Side-chain changes in a minibinder designed against a Mycobacteriales nitroreductase

The starting design is a helical minibinder of 92 residues that sits against a nitroreductase from Mycobacteriales, with its third helix supplying most of the interface. Every structure and binding outcome described here is predicted by computation, and none has been measured.

Target sequence: MSIWQWYQRKVNERTVKRIRNKSGTMWGMDMVILRTKGRKSGRQRETPLSWFAHDNGWLVVASVGGKGNPDWYANLAAHPDSVTVERHGGQPVPVTPVVLTGPEREAAWDAVVSAQPRYAKYQKKATREYPLVKLVSA

Starting binder sequence: GISRKELRAILTVMLKVLKKELKKLEKSGSDSKEAKKMIKLLKKEIKKTKKALKKIDTADLEKLIDAAIDISAFAEVHIAMTIEDLIEEANQ

Residues belong to the binder unless marked as the target's. Along helix 3, A68, I69 and S72 gather around target Y7, D70 pairs with target R14, and A73, F74 and V77 meet target W27. I2, I10, I83 and I87 cover target W4. Each step modifies the parent sequence, meaning the best design up to that point.

In the first step, E76R is expected to weaken the complex. The glutamate in helix 3 hydrogen-bonds to target Q8, whereas arginine gives up that bond and rests against target V64, apparently a poor exchange. The parent sequence stands.

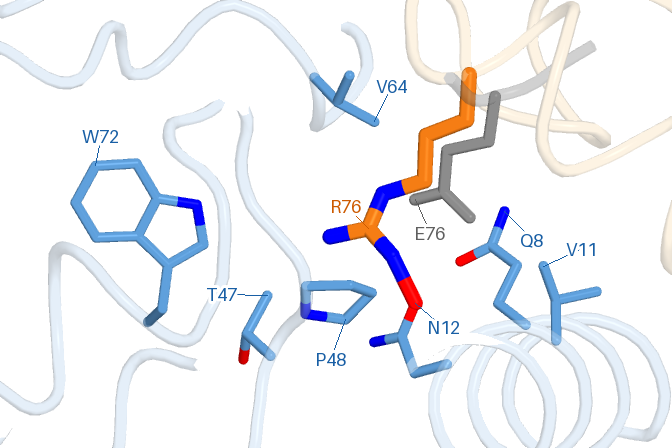
E76R near target Q8 and V64, with the old side chain in gray, the new one in orange and target residues in blue. Dashes in these pictures mark polar contacts in a single prediction; the description keeps to bonds found in a majority of the models.

It would seem that I2W with V77W leaves predicted affinity much lower, and neither is kept. In the N-terminal loop, W2 loses the contact with target W4. In helix 3, W77 trades target M29 for target P48, and S72 parts from target V11. Either tryptophan could be responsible.

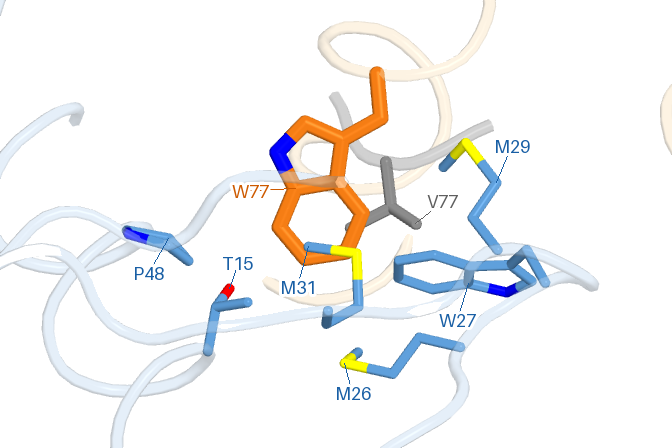
V77W among target W27, M29, M31 and P48.

S72P is evaluated next, and the computed call is strongly unfavorable. Serine hydrogen-bonds to target Y7 and touches target V11, while the variant cannot be placed reliably on the target. Proline removes both the hydroxyl and a backbone amide hydrogen, probably disturbing helix 3. Serine stays.

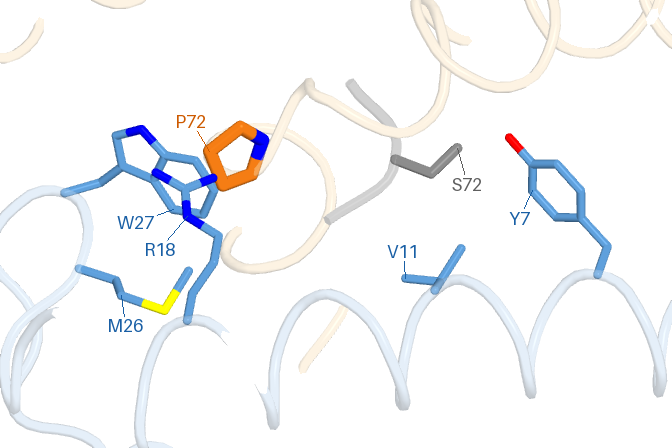
S72P laid onto the earlier design's pose, near target Y7 and V11.

Carrying I10V and A68H, the binder is predicted to be far weaker than the parent sequence. I10 in helix 1 lies against target W4 and Y7, and A68 adjoins the same tyrosine. The variant has no dependable binding geometry from which to separate the two effects, and it is discarded.

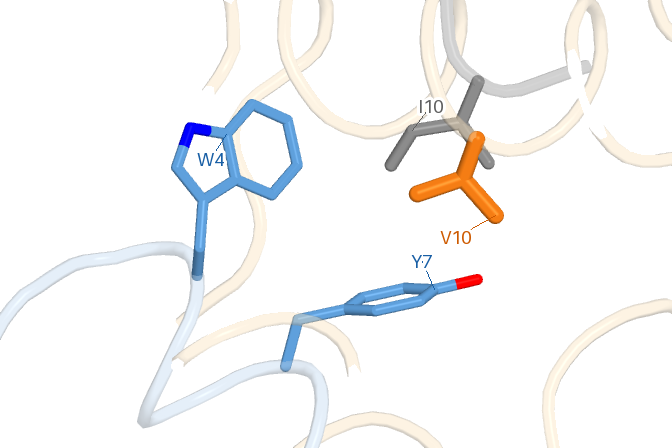
I10V laid onto the earlier design's pose, beside target W4 and Y7.

The combination of I10V, E21D, L41Y and E76P is expected to weaken the complex greatly and is also dropped. In the parent, I10 meets target W4 and Y7, L41 in helix 2 meets target W27, and E76 bonds to target Q8, while E21 has no steady partner. The variant's placement is uncertain. A proline within helix 3 is a plausible cause, though it is not isolated.

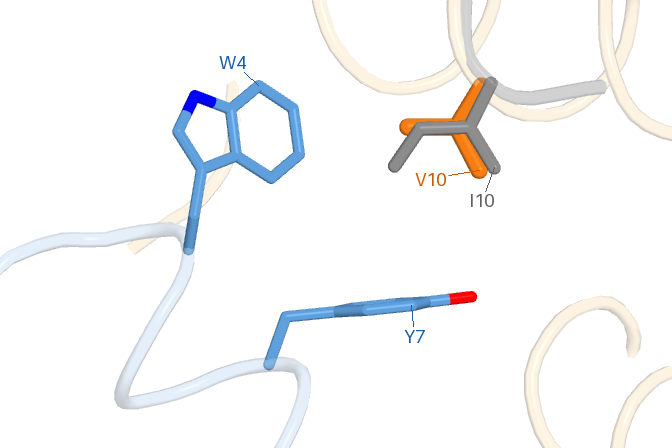
I10V from the combined variant, laid onto the earlier pose with target W4 and Y7.

F74L would seem to leave predicted affinity much lower. The phenylalanine in helix 3 leans on target W27, and with leucine no reliable arrangement of the complex emerges. This suggests that contact between the aromatic rings helps seat the binder. F74 is retained.

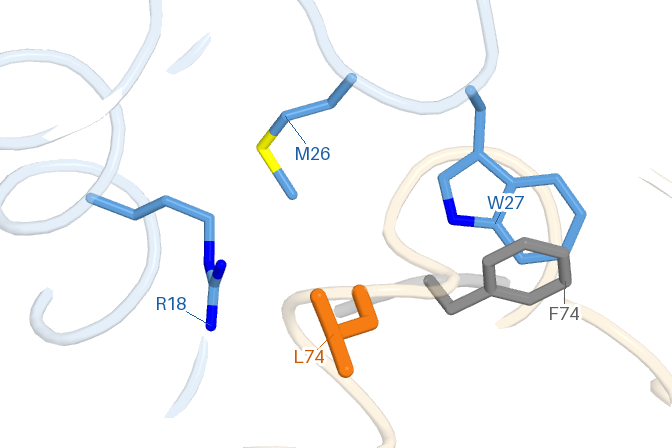
F74L with target R18, M26 and W27.

For I79L, at the end of helix 3, the computed call is favorable. The backbone hydrogen bond from I79 to target Y122 gives way to a glancing contact, and T82 leaves target V64. However, H78 now lies against target M29 and R118, and E34 reaches target P117, so the benefit may come from resettling the surrounding residues. L79 enters the parent sequence.

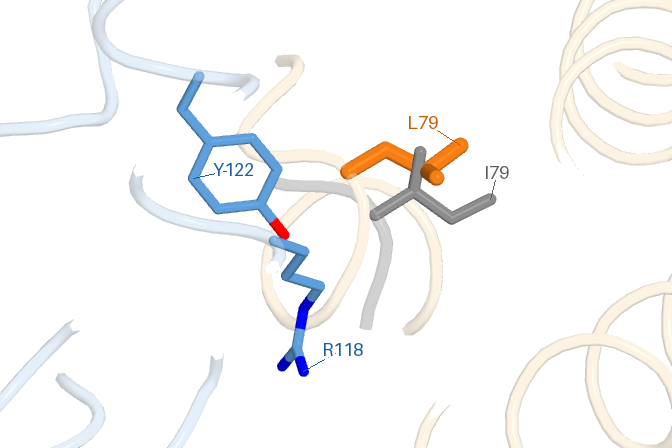
I79L beside target R118 and Y122.

With A68M, the binder is predicted to be far weaker than its new parent. Methionine keeps alanine's contacts with target Y7, but neighboring I69 loses both its backbone hydrogen bond and its packing with that tyrosine. D66 gains a contact with target R14. The longer side chain probably nudges this turn of helix out of position, and alanine stays.

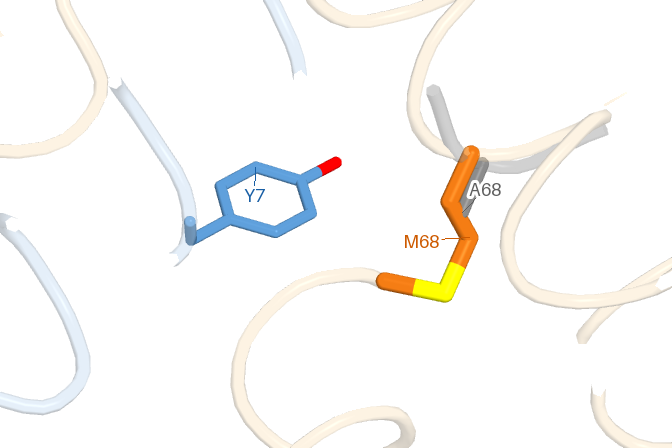
A68M beside target Y7.

Together, F74Y and V77I are expected to leave the strength of the complex about unchanged, and the pair is not adopted. Tyrosine preserves the ring contact with target W27, and isoleucine adds target M26 to valine's partners. Losses elsewhere may offset this, as A68 no longer presses against target Y7 and H78 loses target M29 and a hydrogen bond to target R118.

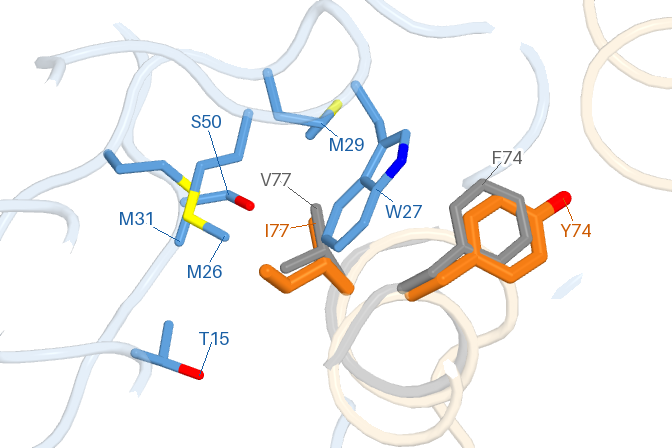
V77I and F74Y around target M26, W27, M29 and M31.

It would seem that I69L leaves predicted affinity higher, and it is carried forward. Leucine touches the same target residues as isoleucine, Y7, K10, V11 and R14, without the backbone bond to the tyrosine, and D66 gains contact with target R14. These contacts do not clearly explain the gain, although leucine's greater preference for helices may contribute.

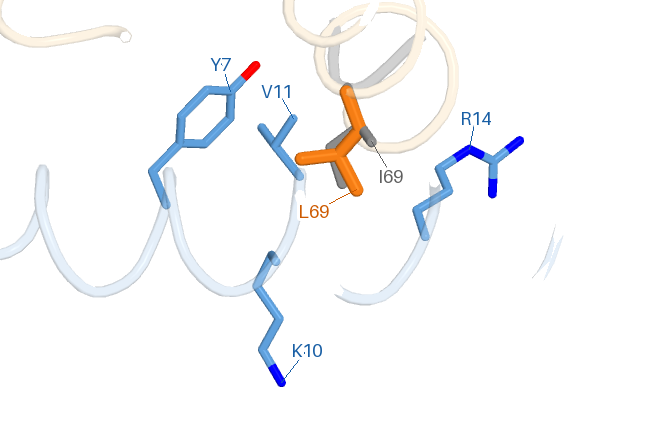
I69L against target Y7, K10, V11 and R14.

L69V, F74Y, A80L and M81A are evaluated together, and the computed call is strongly unfavorable. The shorter V69 regains the backbone bond to target Y7 but loses target K10, while Y74 stays on target W27. In the loop after helix 3, L80 adds target Y119 and A81 only grazes target V64. S72, E76 and V77 lose target V11, V64 and M31 respectively, suggesting a looser helix that cannot be traced to one change. None is kept.

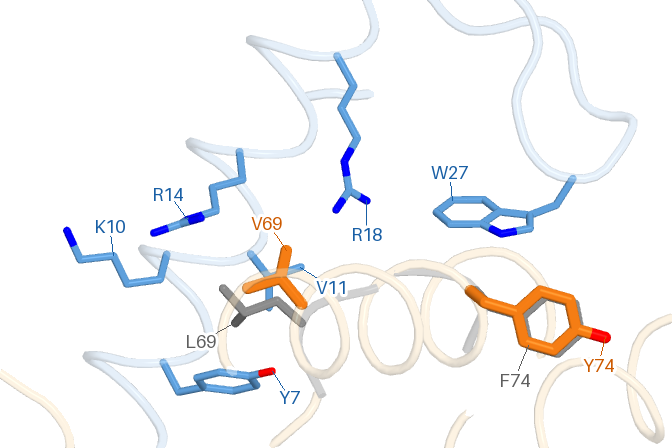
L69V and F74Y with target Y7, K10, V11, R14 and W27.

Carrying F74V, the binder is predicted to be much weaker than the parent sequence. The binder shifts, and position 74 leaves target W27 to brush target W4 and Q8. I2 also loses target Y7, and H78 no longer rests against target R118. A short, branched side chain seems unable to do the ring's work, so F74 remains.

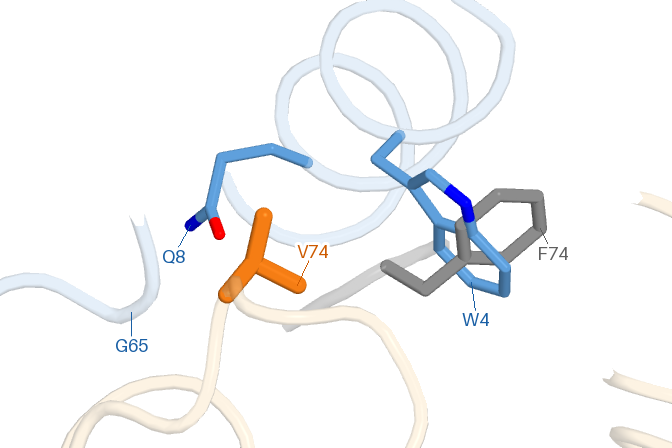
F74V near target W4, Q8 and G65, with the old binder laid onto the new pose.

E76M with V77I is expected to strengthen the complex, and both join the parent sequence. Methionine replaces the hydrogen bond to target Q8 and the contact with target V64 with packing along target Q8 and V11. I77 keeps target W27 and M29, loses target M31 and forms a backbone bond to target Y122, while D70 reaches target R18. A flexible nonpolar residue at 76 plausibly suits this face of the target helix, but neither change is tested alone.

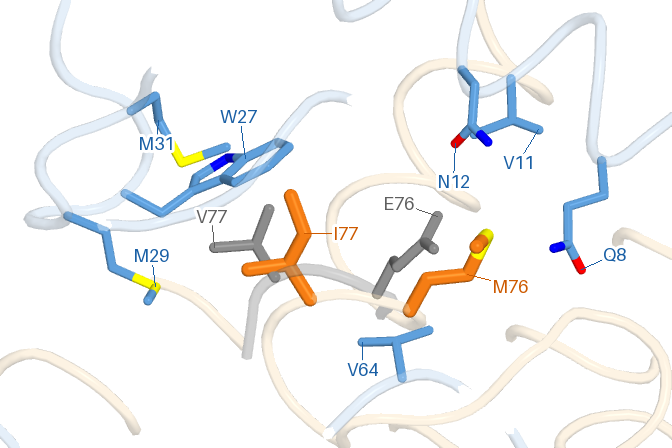
V77I and E76M with target Q8, V11, W27 and M29.

A80G would seem to leave predicted affinity much lower and is not kept. Alanine tucks against target S63 and Y122. With glycine the binder changes position, and the backbone at 80 bonds to target R118 instead. Removing the methyl group probably costs both a small anchor and some of the loop's rigidity.

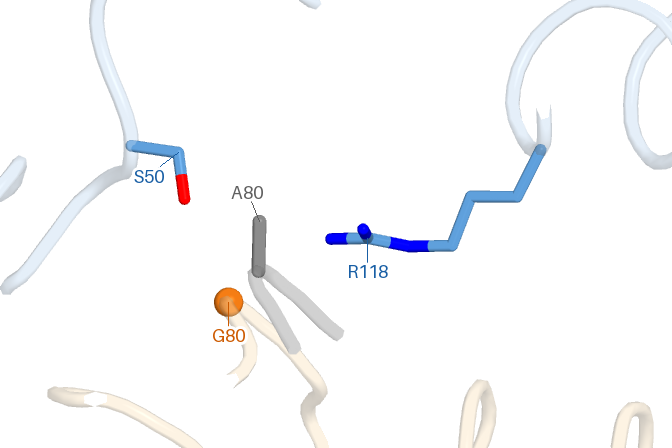
A80G near target S50 and R118, with the old binder laid onto the new pose.

When I10E is evaluated, the computed call is unfavorable. Glutamate still touches target Y7 but loses target W4, and D70 draws away from target R18, despite new contacts at I77 and H78. A carboxylate is probably a poor cover for these aromatic rings. Isoleucine stays.

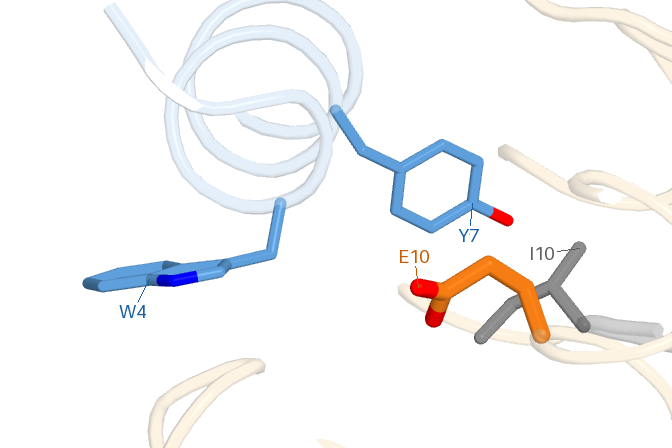
I10E beside target W4 and Y7.

Carrying F74L, now in the updated background, the binder is predicted to be weaker than the parent sequence. This time leucine holds on to target W27, but D70, S72 and A80 lose their packing with target R18, V11 and Y122 respectively. Gains at L69, I77 and H78 apparently do not compensate. The ring may help position the whole helix, and it is again retained.

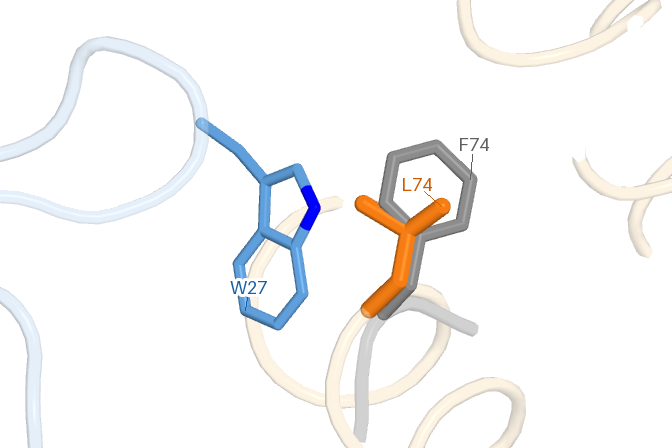
F74L beside target W27.

The set K24E, L25I, I77Y and H78Q is expected to strengthen the complex and is carried forward. In helix 1, K24 sits near the like charge of target K125, whereas E24 forms salt bridges with target K121 and K125. E21 also pairs with target K121, while position 25 has no steady target contact before or after. Y77 leaves target M29 but keeps target W27, reaches target P48 and V64, and hydrogen-bonds to target N12 and the backbone of target P48. Q78 keeps histidine's backbone bond to target Y122 and adds bonds to target R118 and the backbone of target W27. Both charge matching and the new hydrogen bonds plausibly help, in unknown shares.

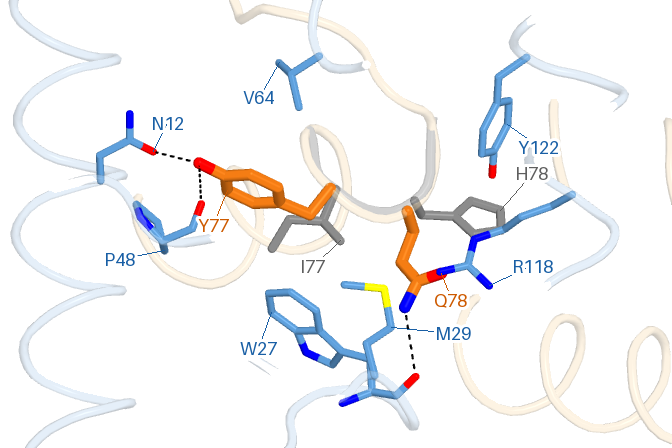
I77Y and H78Q among target N12, W27, P48, V64, R118 and Y122.

It would seem that E24K, Y77V, L79G and I83T together leave predicted affinity much lower. K24 forfeits the salt bridges, and V77 returns to target M29 and M31 without tyrosine's side-chain hydrogen bonds. G79, like leucine, makes only faint contact. In helix 4, T83 keeps target Y7 but loses target W4 and Q8. Any of these losses could matter, and the parent sequence stands.

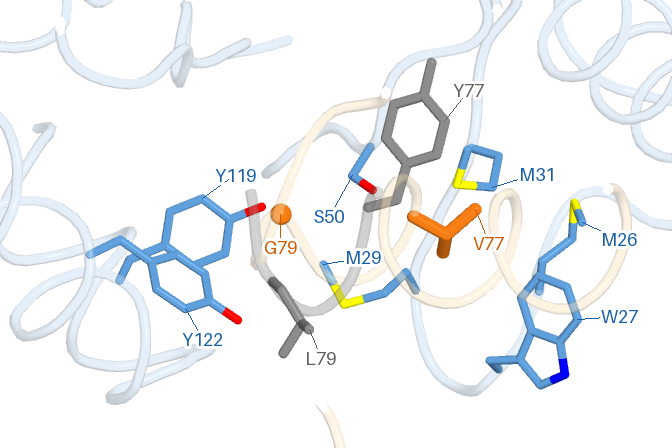
Y77V and L79G with target W27, M29, M31, S50 and Y122.

For I10L with L69Y, the computed call is strongly unfavorable, and neither is adopted. Both new residues keep their predecessors' partners, so their own contacts do not explain the result. Elsewhere, Y77 gains target T15, but D66 and D70 lose their packing with target R14 and I2 loses target W6. The larger residue at 69 may displace its neighbors, though I10L could also contribute.

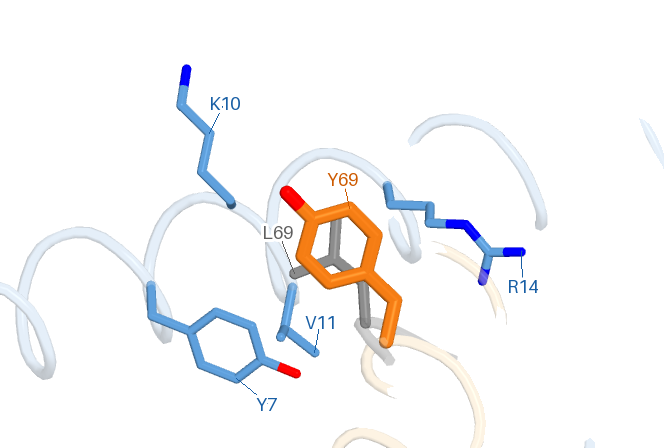
L69Y against target Y7, K10, V11 and R14.

The best design overall carries K24E, L25I, I69L, E76M, V77Y, H78Q and I79L relative to the start. It is predicted to bind far better than the starting design, and its interface is modelled with confidence.

Final binder sequence: GISRKELRAILTVMLKVLKKELKEIEKSGSDSKEAKKMIKLLKKEIKKTKKALKKIDTADLEKLIDAALDISAFAMYQLAMTIEDLIEEANQ

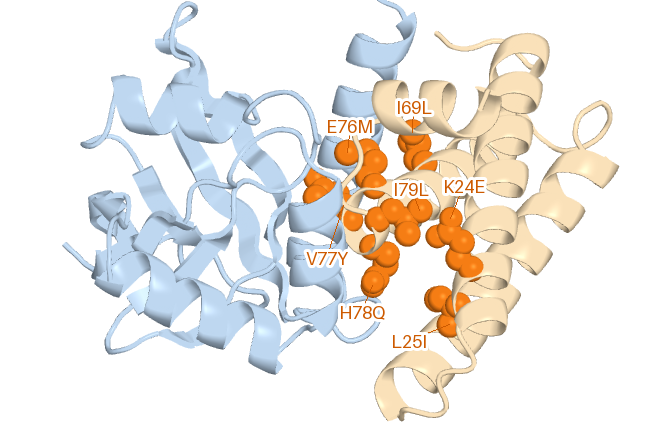
The whole final complex, with the target in pale blue, the binder in pale orange and side chains that differ from the start as orange spheres.

The predictions favor a binder that covers target W4, Y7 and V11 with closely fitted, mostly nonpolar side chains: isoleucine at 10 and 83, a small alanine at 68, leucine at 69 and a hydrogen-bonding serine at 72. They favor an aromatic ring at 74 against target W27, with leucine at 79 and alanine at 80 near target Y122. Methionine at 76, tyrosine at 77, glutamine at 78 and glutamate at 24 are supported only as parts of combinations. In the preferred model, acidic residues answer the target's basic ones, with E21 and E24 facing target K121, E24 also reaching target K125, and D66 and D70 facing the patch formed by target R14 and R18. The predictions argue against proline within helix 3, bulk at 68, leucine or valine at 74, arginine at 76, glycine at 80 and a negative charge at 10.